# Shaping a minibinder against a bacterial racemase

The target is a bacterial racemase, or possibly one domain of it, with this sequence: MATIGLIGGMSWESTAVYYRLLNEGVRTRRGGLHSADVLMHSVDFSPIAEMQAAGDWAAAGAAMANSARRLESGGASCIVLATNTMHKLADHITQATNLPFLHLADVTAKAIRKTQSRRPLLLATRFTMEQRFYRDRLAAFGVDALVPDETERPDVHRIIYEELCHGRIDAASEARYLEIVDRAIREDGADGVILGCTEITLLLSQSDFEIPVFDTTALHVEAALDFAADMAEQVAA

The 68-residue minibinder starts as: DDDAEALAEIYAEETGVEVVEVFARPDDDDDDPAWLLLRTRDPDTGRERWEVVYLPDRLRRRYRRRRR

Here is the predicted structure of the unmutated complex.
Amino acid sequence: MATIGLIGGMSWESTAVYYRLLNEGVRTRRGGLHSADVLMHSVDFSPIAEMQAAGDWAAAGAAMANSARRLESGGASCIVLATNTMHKLADHITQATNLPFLHLADVTAKAIRKTQSRRPLLLATRFTMEQRFYRDRLAAFGVDALVPDETERPDVHRIIYEELCHGRIDAASEARYLEIVDRAIREDGADGVILGCTEITLLLSQSDFEIPVFDTTALHVEAALDFAADMAEQVAA
Amino acid sequence: DDDAEALAEIYAEETGVEVVEVFARPDDDDDDPAWLLLRTRDPDTGRERWEVVYLPDRLRRRYRRRRR
């Protein structure tokens, strides 16, 4: 299997999940002591977070481009960006290298298209839920993603950053997420749930719902493994 | 694969890139490929790169109309 180039560190906890799932996925596919061939650039998150807060997307994009170039120089066969939020800067990555970029929103949309869901509720950071880059990309596949209403989005975001990122699981917060999803089903016609942040899987899973749940991290990892197994030889040749 | 090449031509028309090579990943659940791996060339700079293209509904509908 070919080398997967992974841009991570935003956060390192989410990147660790990508790394674990890549290795577990290879073990499931190939058995024995097989593991993923991964080249990783895990950035220091603090400067990236400062760029985000200042709205300095040129600097953030340049950092992503630099990571992508390093991975190409190191012999990676593809680029995987281990965060939903930074996919806003995908063009900086694709312009910086000749390697294929496995875009999370495209991967997710294709998986949704294989189900009956067409109006899934997106649960993510406030940035991802409120910006058009992610939802517009899903719409190109006929997926009309919903977001929680403006009174609900701050709660979704706060629970991620103030609780889940620290490993804290609070029953009241779980109940709040379930209430938000239930309202979206009843009032907005939600027919699926997109877990658009790795940390949300600490509270929610498919077992909580009769409608489909789309774990974007798991879907992204699976697409990367498919690429490394089936298509990376074309890039190397 | 004739289907993959026809989809790649439609992609080139929509985006303005040149397509140099095309490969398709099969989809067990769909006659259309799961995605295309394209070697593309930027007409302004001549730069070649690899793109993974998940086929949006618009491109698939154009392909099906063109085949008629």

The site includes a target loop around N98 and P100, a helix bearing K110, R113 and K114, a patch at A140 and F141, and a helix running through F227 and M231. Any residue numbered above 68 belongs to the target, and every swap is in the binder. All structures and binding effects here are computed, not measured.

## The K110 helix and the N98 loop

If the starting design acquires A34E, which way does binding move? Downward, the prediction says. A34, on the binder's second strand, only grazes K110. Glutamate might seem a good partner for lysine, but the variant has no reliable placement on the target, so the cause is unclear.

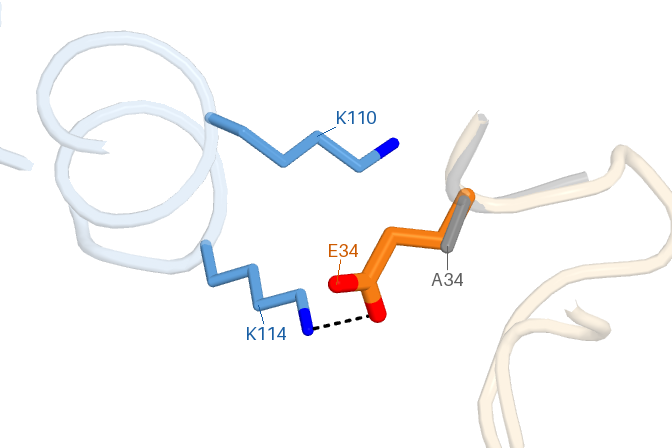
A34E is shown near K110 and K114, with the old side chain gray, the new one orange and target residues blue. Throughout, dashed lines are the polar contacts of just the one model drawn; some don't hold up in repeat predictions, and the text doesn't count them.

Is Y54W a favourable change? No, it is predicted to be strongly unfavourable. Y54, in a binder loop, lies against D106, V107, K110 and F141. Tryptophan offers a broader ring without the hydroxyl, but here the binding arrangement becomes uncertain, leaving no contacts to explain the loss.

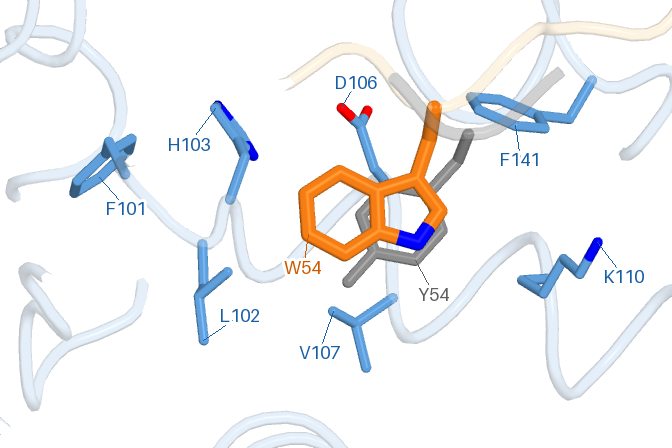
Y54W is shown with D106, V107, K110 and F141.

Do D27S, A34Y and R47K together make a weaker binder? Yes, much weaker in the model. The loop residue D27 forms a salt bridge with K114, while R47, on the third strand, hydrogen-bonds to N98 and the backbone of Q95 and T97. Serine drops a charge, tyrosine adds bulk near K110, and lysine has fewer hydrogen-bond donors. No dependable complex emerges, and blame cannot be divided.

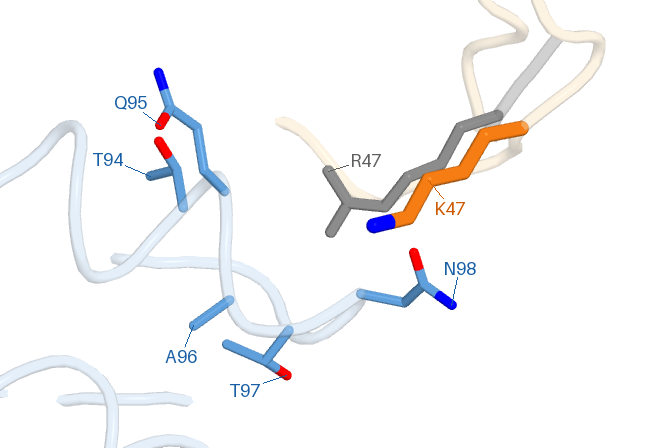
R47K is shown beside the target stretch from T94 to N98.

## The strands facing the F227 helix and N98

Does F23L tend to improve or spoil binding? It is expected to spoil it badly. F23, on the first strand, rests against Q234. Leucine stays hydrophobic, yet the binder's position is no longer clear, suggesting that the flat ring matters.

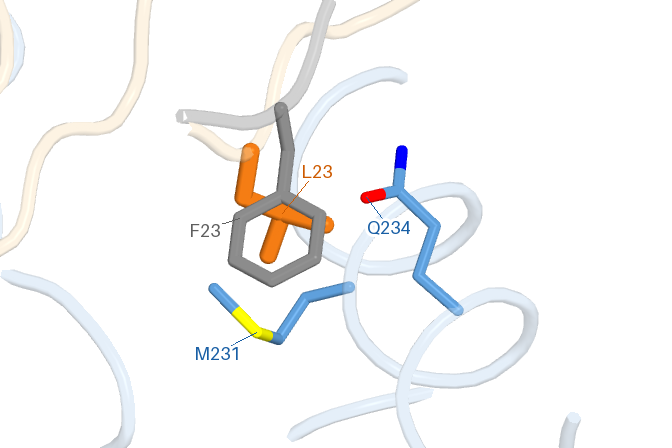
F23L is shown with M231 and Q234.

Were the binder to carry R47N, how would it fare? Likely worse than the current lead, still the starting design. The variant cannot be placed with confidence. Asparagine can donate hydrogen bonds, but probably lacks arginine's reach to the backbone of Q95 and T97.

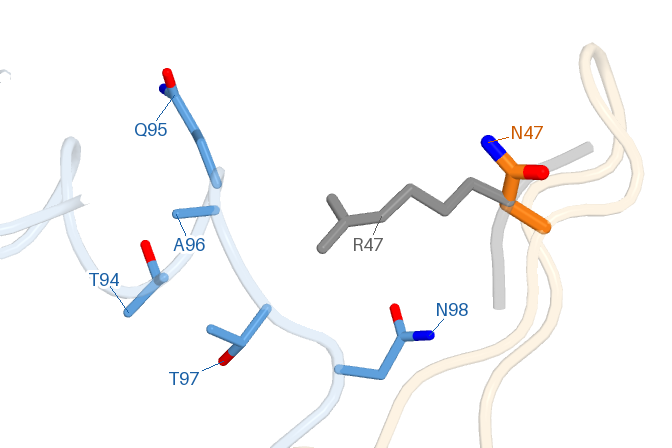
R47N is shown near Q95, T97 and N98.

Suppose the lead takes on L37M: where does binding go? Sharply downward, by prediction. L37, on the second strand, sits against the hydrophobic F227 and M231. With methionine the model finds no convincing fit, perhaps because a flexible, unbranched chain fills this space less well.

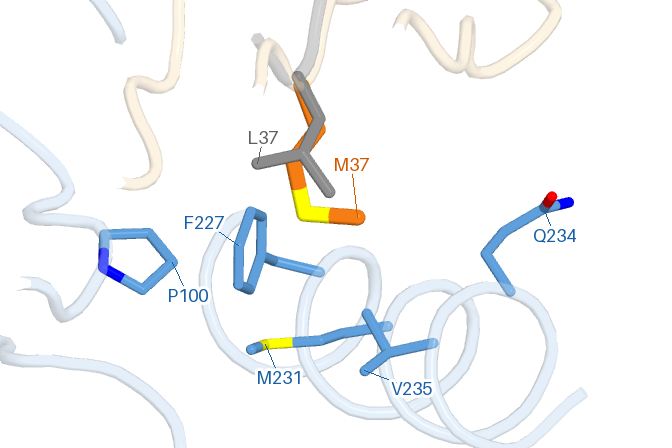
L37M is shown among P100, F227, M231 and Q234.

Could F23N be favourable for binding? No, the computed effect is a large loss. Asparagine could in principle hydrogen-bond with Q234, but the complex is unresolved. As with leucine, removing the aromatic face is the likely cost.

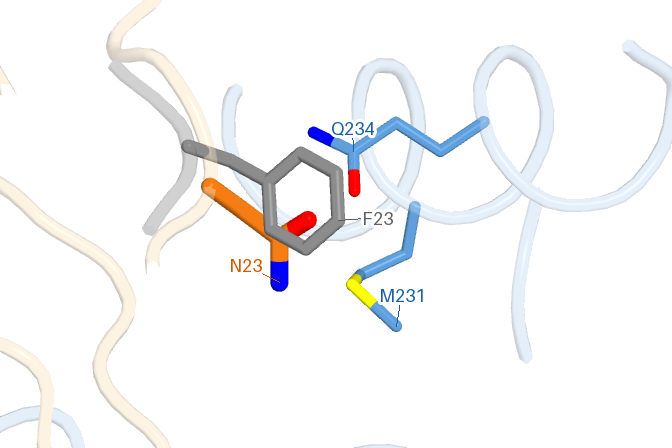
F23N is shown next to M231 and Q234.

Does W35Y weaken binding? No, it is predicted to strengthen it. On the second strand, W35 covers F227 and M231. Tyrosine keeps F227, gives up M231 and adds a hydrogen bond to D230, while binder P56 gains contact with F141. A ring with a polar tip plausibly suits this boundary between hydrophobic and acidic surface. This design becomes the current lead.

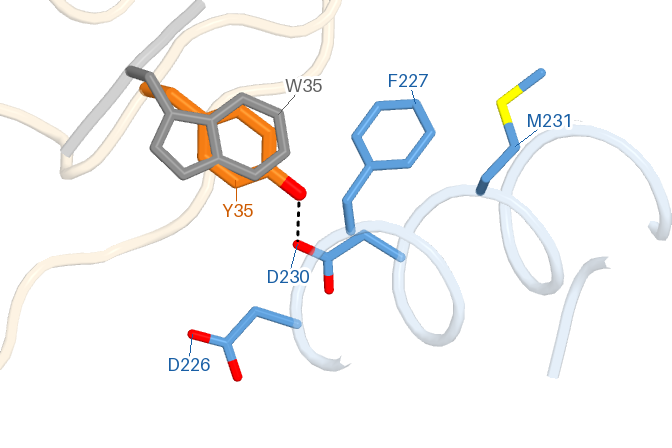
W35Y is shown with D226, F227, D230 and M231.

## Around K110, F141 and F227

Will A34N improve binding or spoil it? The model has it spoiling binding severely. Alanine's light touch on K110 gives way to an uncertain complex. Asparagine is larger and less suited to strands, so the swap may disturb the binder's local shape.

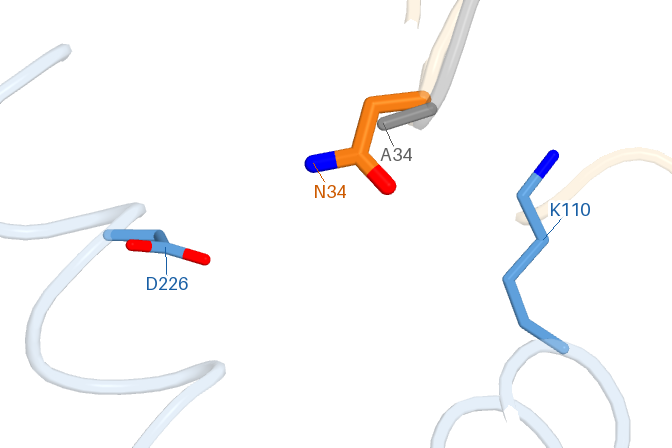
A34N is shown near K110 and D226.

With Y54N, how would the binder compare with the lead? Far worse, by prediction. Y54 now contacts D106, V107 and F141. A small polar side chain probably cannot cover that partly hydrophobic patch, and no trustworthy pose is found.

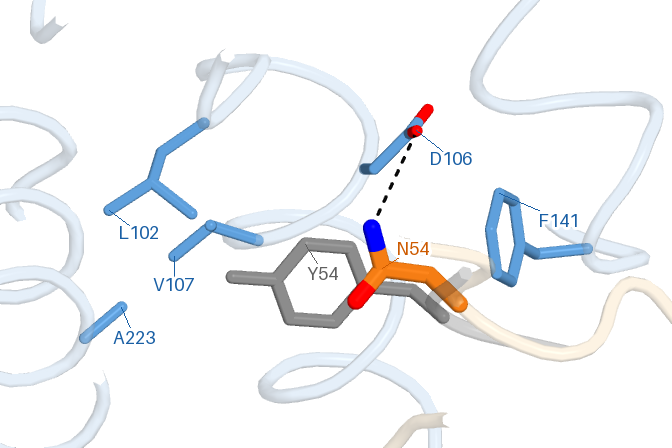
Y54N is shown with L102, D106, V107, F141 and A223.

If the lead acquires Y35R, which direction does binding take? Steeply downward, the model says. Y35 touches F227 and hydrogen-bonds to D230. Arginine might pair with that acid, but the variant finds no settled position. Since tryptophan and tyrosine both work here, an aromatic ring against F227 appears important.

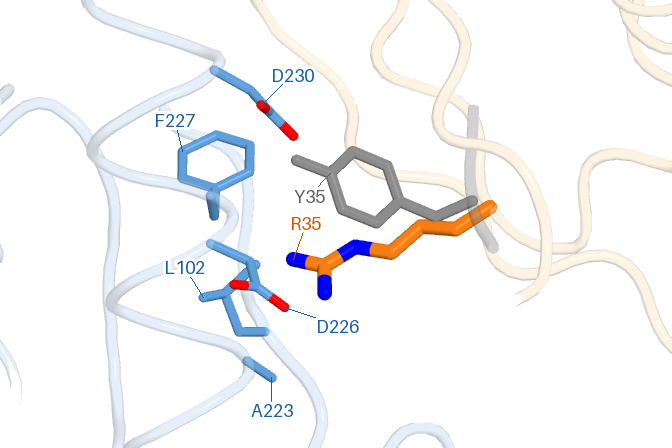
Y35R, laid onto the earlier design's pose, is shown with D226, F227 and D230.

## From the P100 loop to the A140 patch

Is W50Y favourable? Yes, it is predicted to be. W50, on the third strand, makes a backbone-to-backbone hydrogen bond with N98 and leans on P100 and M231. Tyrosine preserves the N98 and P100 contacts and loses M231, which does not explain the gain. The next round builds on this new lead.

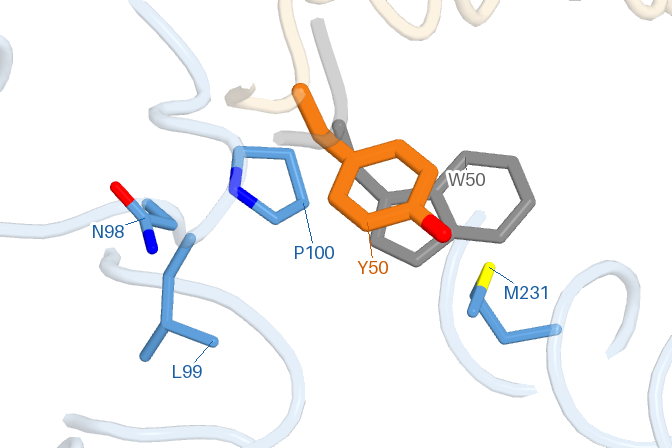
W50Y is shown with N98, L99, P100 and M231.

Do A34Q, P56W and R60Y make the binder weaker? Yes, the predicted loss is large. Q34 merely brushes K110 and D226. The loop's P56 touches both A140 and F141, whereas W56 keeps only F141. On the second helix, Y60 trades arginine's like-charge contact with R113 for a hydrogen bond to K110.

Binder Y54 also gains K110, but L55 loses its backbone hydrogen bond to R113, and D57 its bond to the G142 backbone. Removing the rigid proline may reshape the loop, though no swap is isolated.

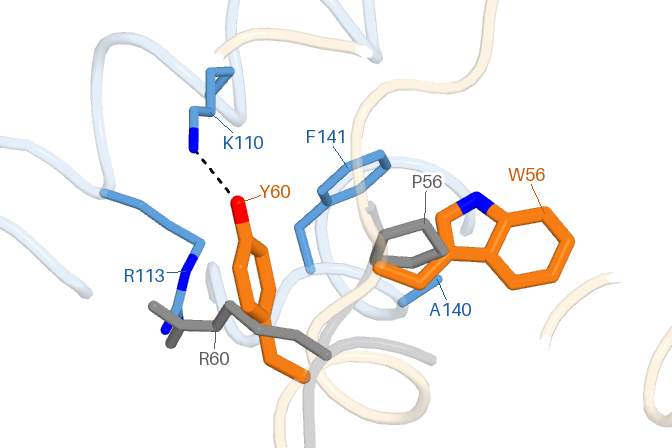
P56W and R60Y are shown with K110, R113, A140 and F141.

Does V52Y tend to help or harm binding? It is expected to do serious harm. V52, on the third strand, nestles against L102 and F227. Tyrosine probably crowds that space, and the binder's placement becomes doubtful.

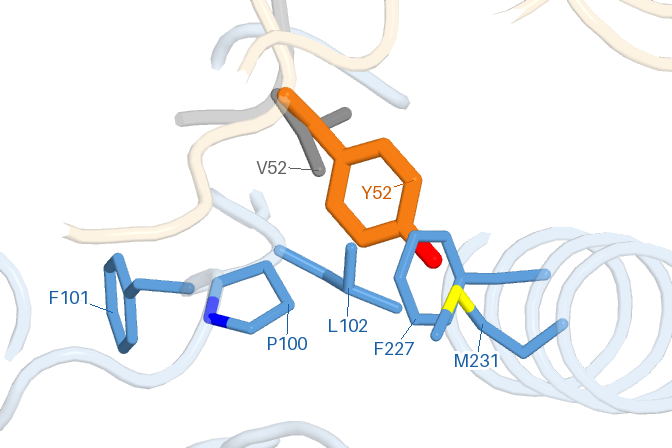
V52Y, laid onto the earlier design's pose, is shown with P100, L102, F227 and M231.

Were the binder to carry R47S, Y54W and L55Q, how would it do? Much worse than the lead, in the model. R47 hydrogen-bonds to N98 and the Q95 backbone, while serine scarcely reaches N98. W54 retains tyrosine's partners and adds a backbone hydrogen bond to K110. Q55 exchanges the loop's backbone bond to R113 for contacts with A140 and F141.

Elsewhere, the binder's P33 cedes a backbone bond with K110 to A34, and L37 gains M231, but V52 loses L102 and P56 loses A140. The shortened side chain at 47 is a suspect, given R47N, but these swaps cannot be separated.

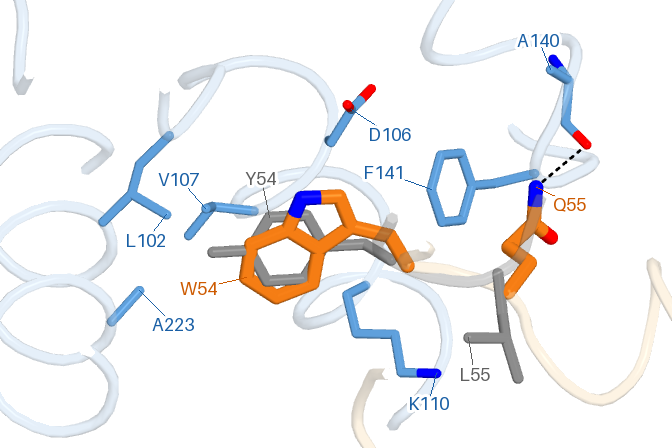
Y54W and L55Q are shown with D106, V107, K110, A140 and F141.

## Beside V107 and K110

If the lead acquires D44A, Y54W and R65E, where does binding move? Upward, by prediction. Binder positions 44, in a loop, and 65, on the second helix, have no lasting target contact before or after. W54 keeps D106, V107 and F141 and adds K110 and A223. Binder R25, Y35 and L37 all gain M231, although F23 and Y35 lose their D230 contacts and V52 loses F227.

The broader ring may help, but Y54W fares badly in both earlier settings, so the credit belongs to the combination. All three swaps are carried forward.

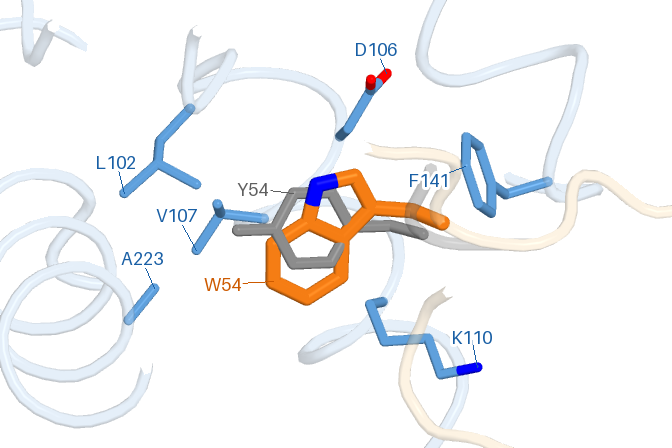
Y54W is shown with D106, V107, K110, F141 and A223.

Is A34E favourable in this lead? No, it is predicted to be highly unfavourable. A34 now hydrogen-bonds to K110 through its backbone. E34 instead lies against K110 and forms a salt bridge with K114, but binder D29 loses its own bridge to that lysine. R25 and Y35 also lose M231, while Y35 regains D230 and V52 regains F227. The new charge pair seems to displace an existing one and shift the packing.

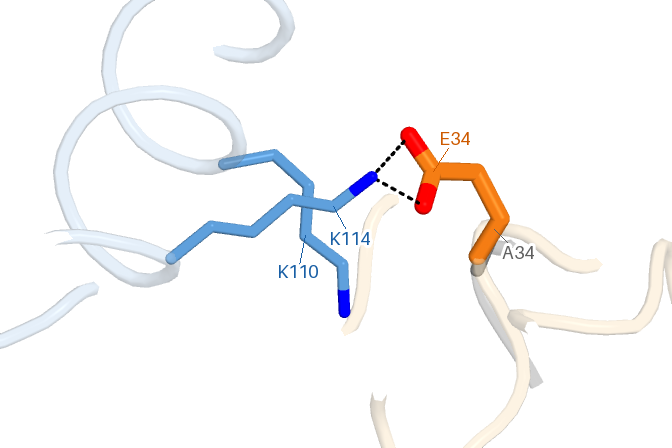
A34E is shown alongside K110 and K114.

## The whole interface

The best design carries W35Y, D44A, W50Y, Y54W and R65E. It is predicted to bind far better than the start, with a confidently modelled interface.

Its sequence is: DDDAEALAEIYAEETGVEVVEVFARPDDDDDDPAYLLLRTRDPATGRERYEVVWLPDRLRRRYRERRR

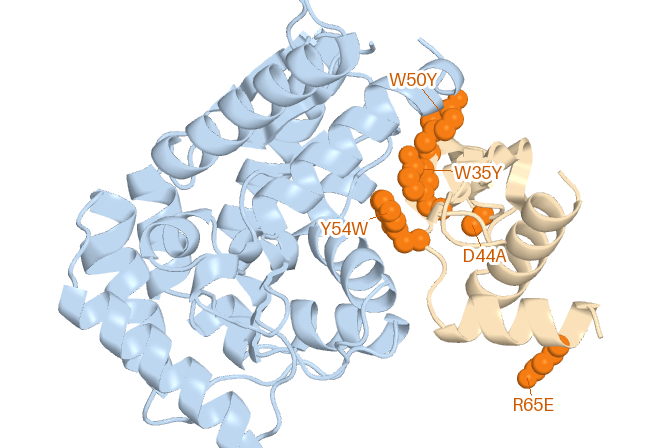
The final complex shows the target in pale blue, the binder in pale orange and the changed side chains as orange spheres.

The predictions favour a hydrophobic centre of well-matched shapes: tyrosine at 35 and leucine at 37 against F227 and M231, compact valine at 52 against L102, and phenylalanine at 23 on Q234. Tyrosine at 50 covers P100, bonds to N98 through its backbone and, in the final model, also hydrogen-bonds to the backbone of Q234 and A236. Position 54 needs a large aromatic over V107 and F141, with tryptophan favoured only alongside D44A and R65E.

Around this centre, the models keep the long R47 for the N98 loop, P56 against A140 and F141, and complementary charges: R25 with D226 and D230, D27 and D29 with K114, and D57 with R113. They argue against enlarging A34 or V52, shortening R47, replacing L37 with methionine, or removing the rings at 23, 35 and 54.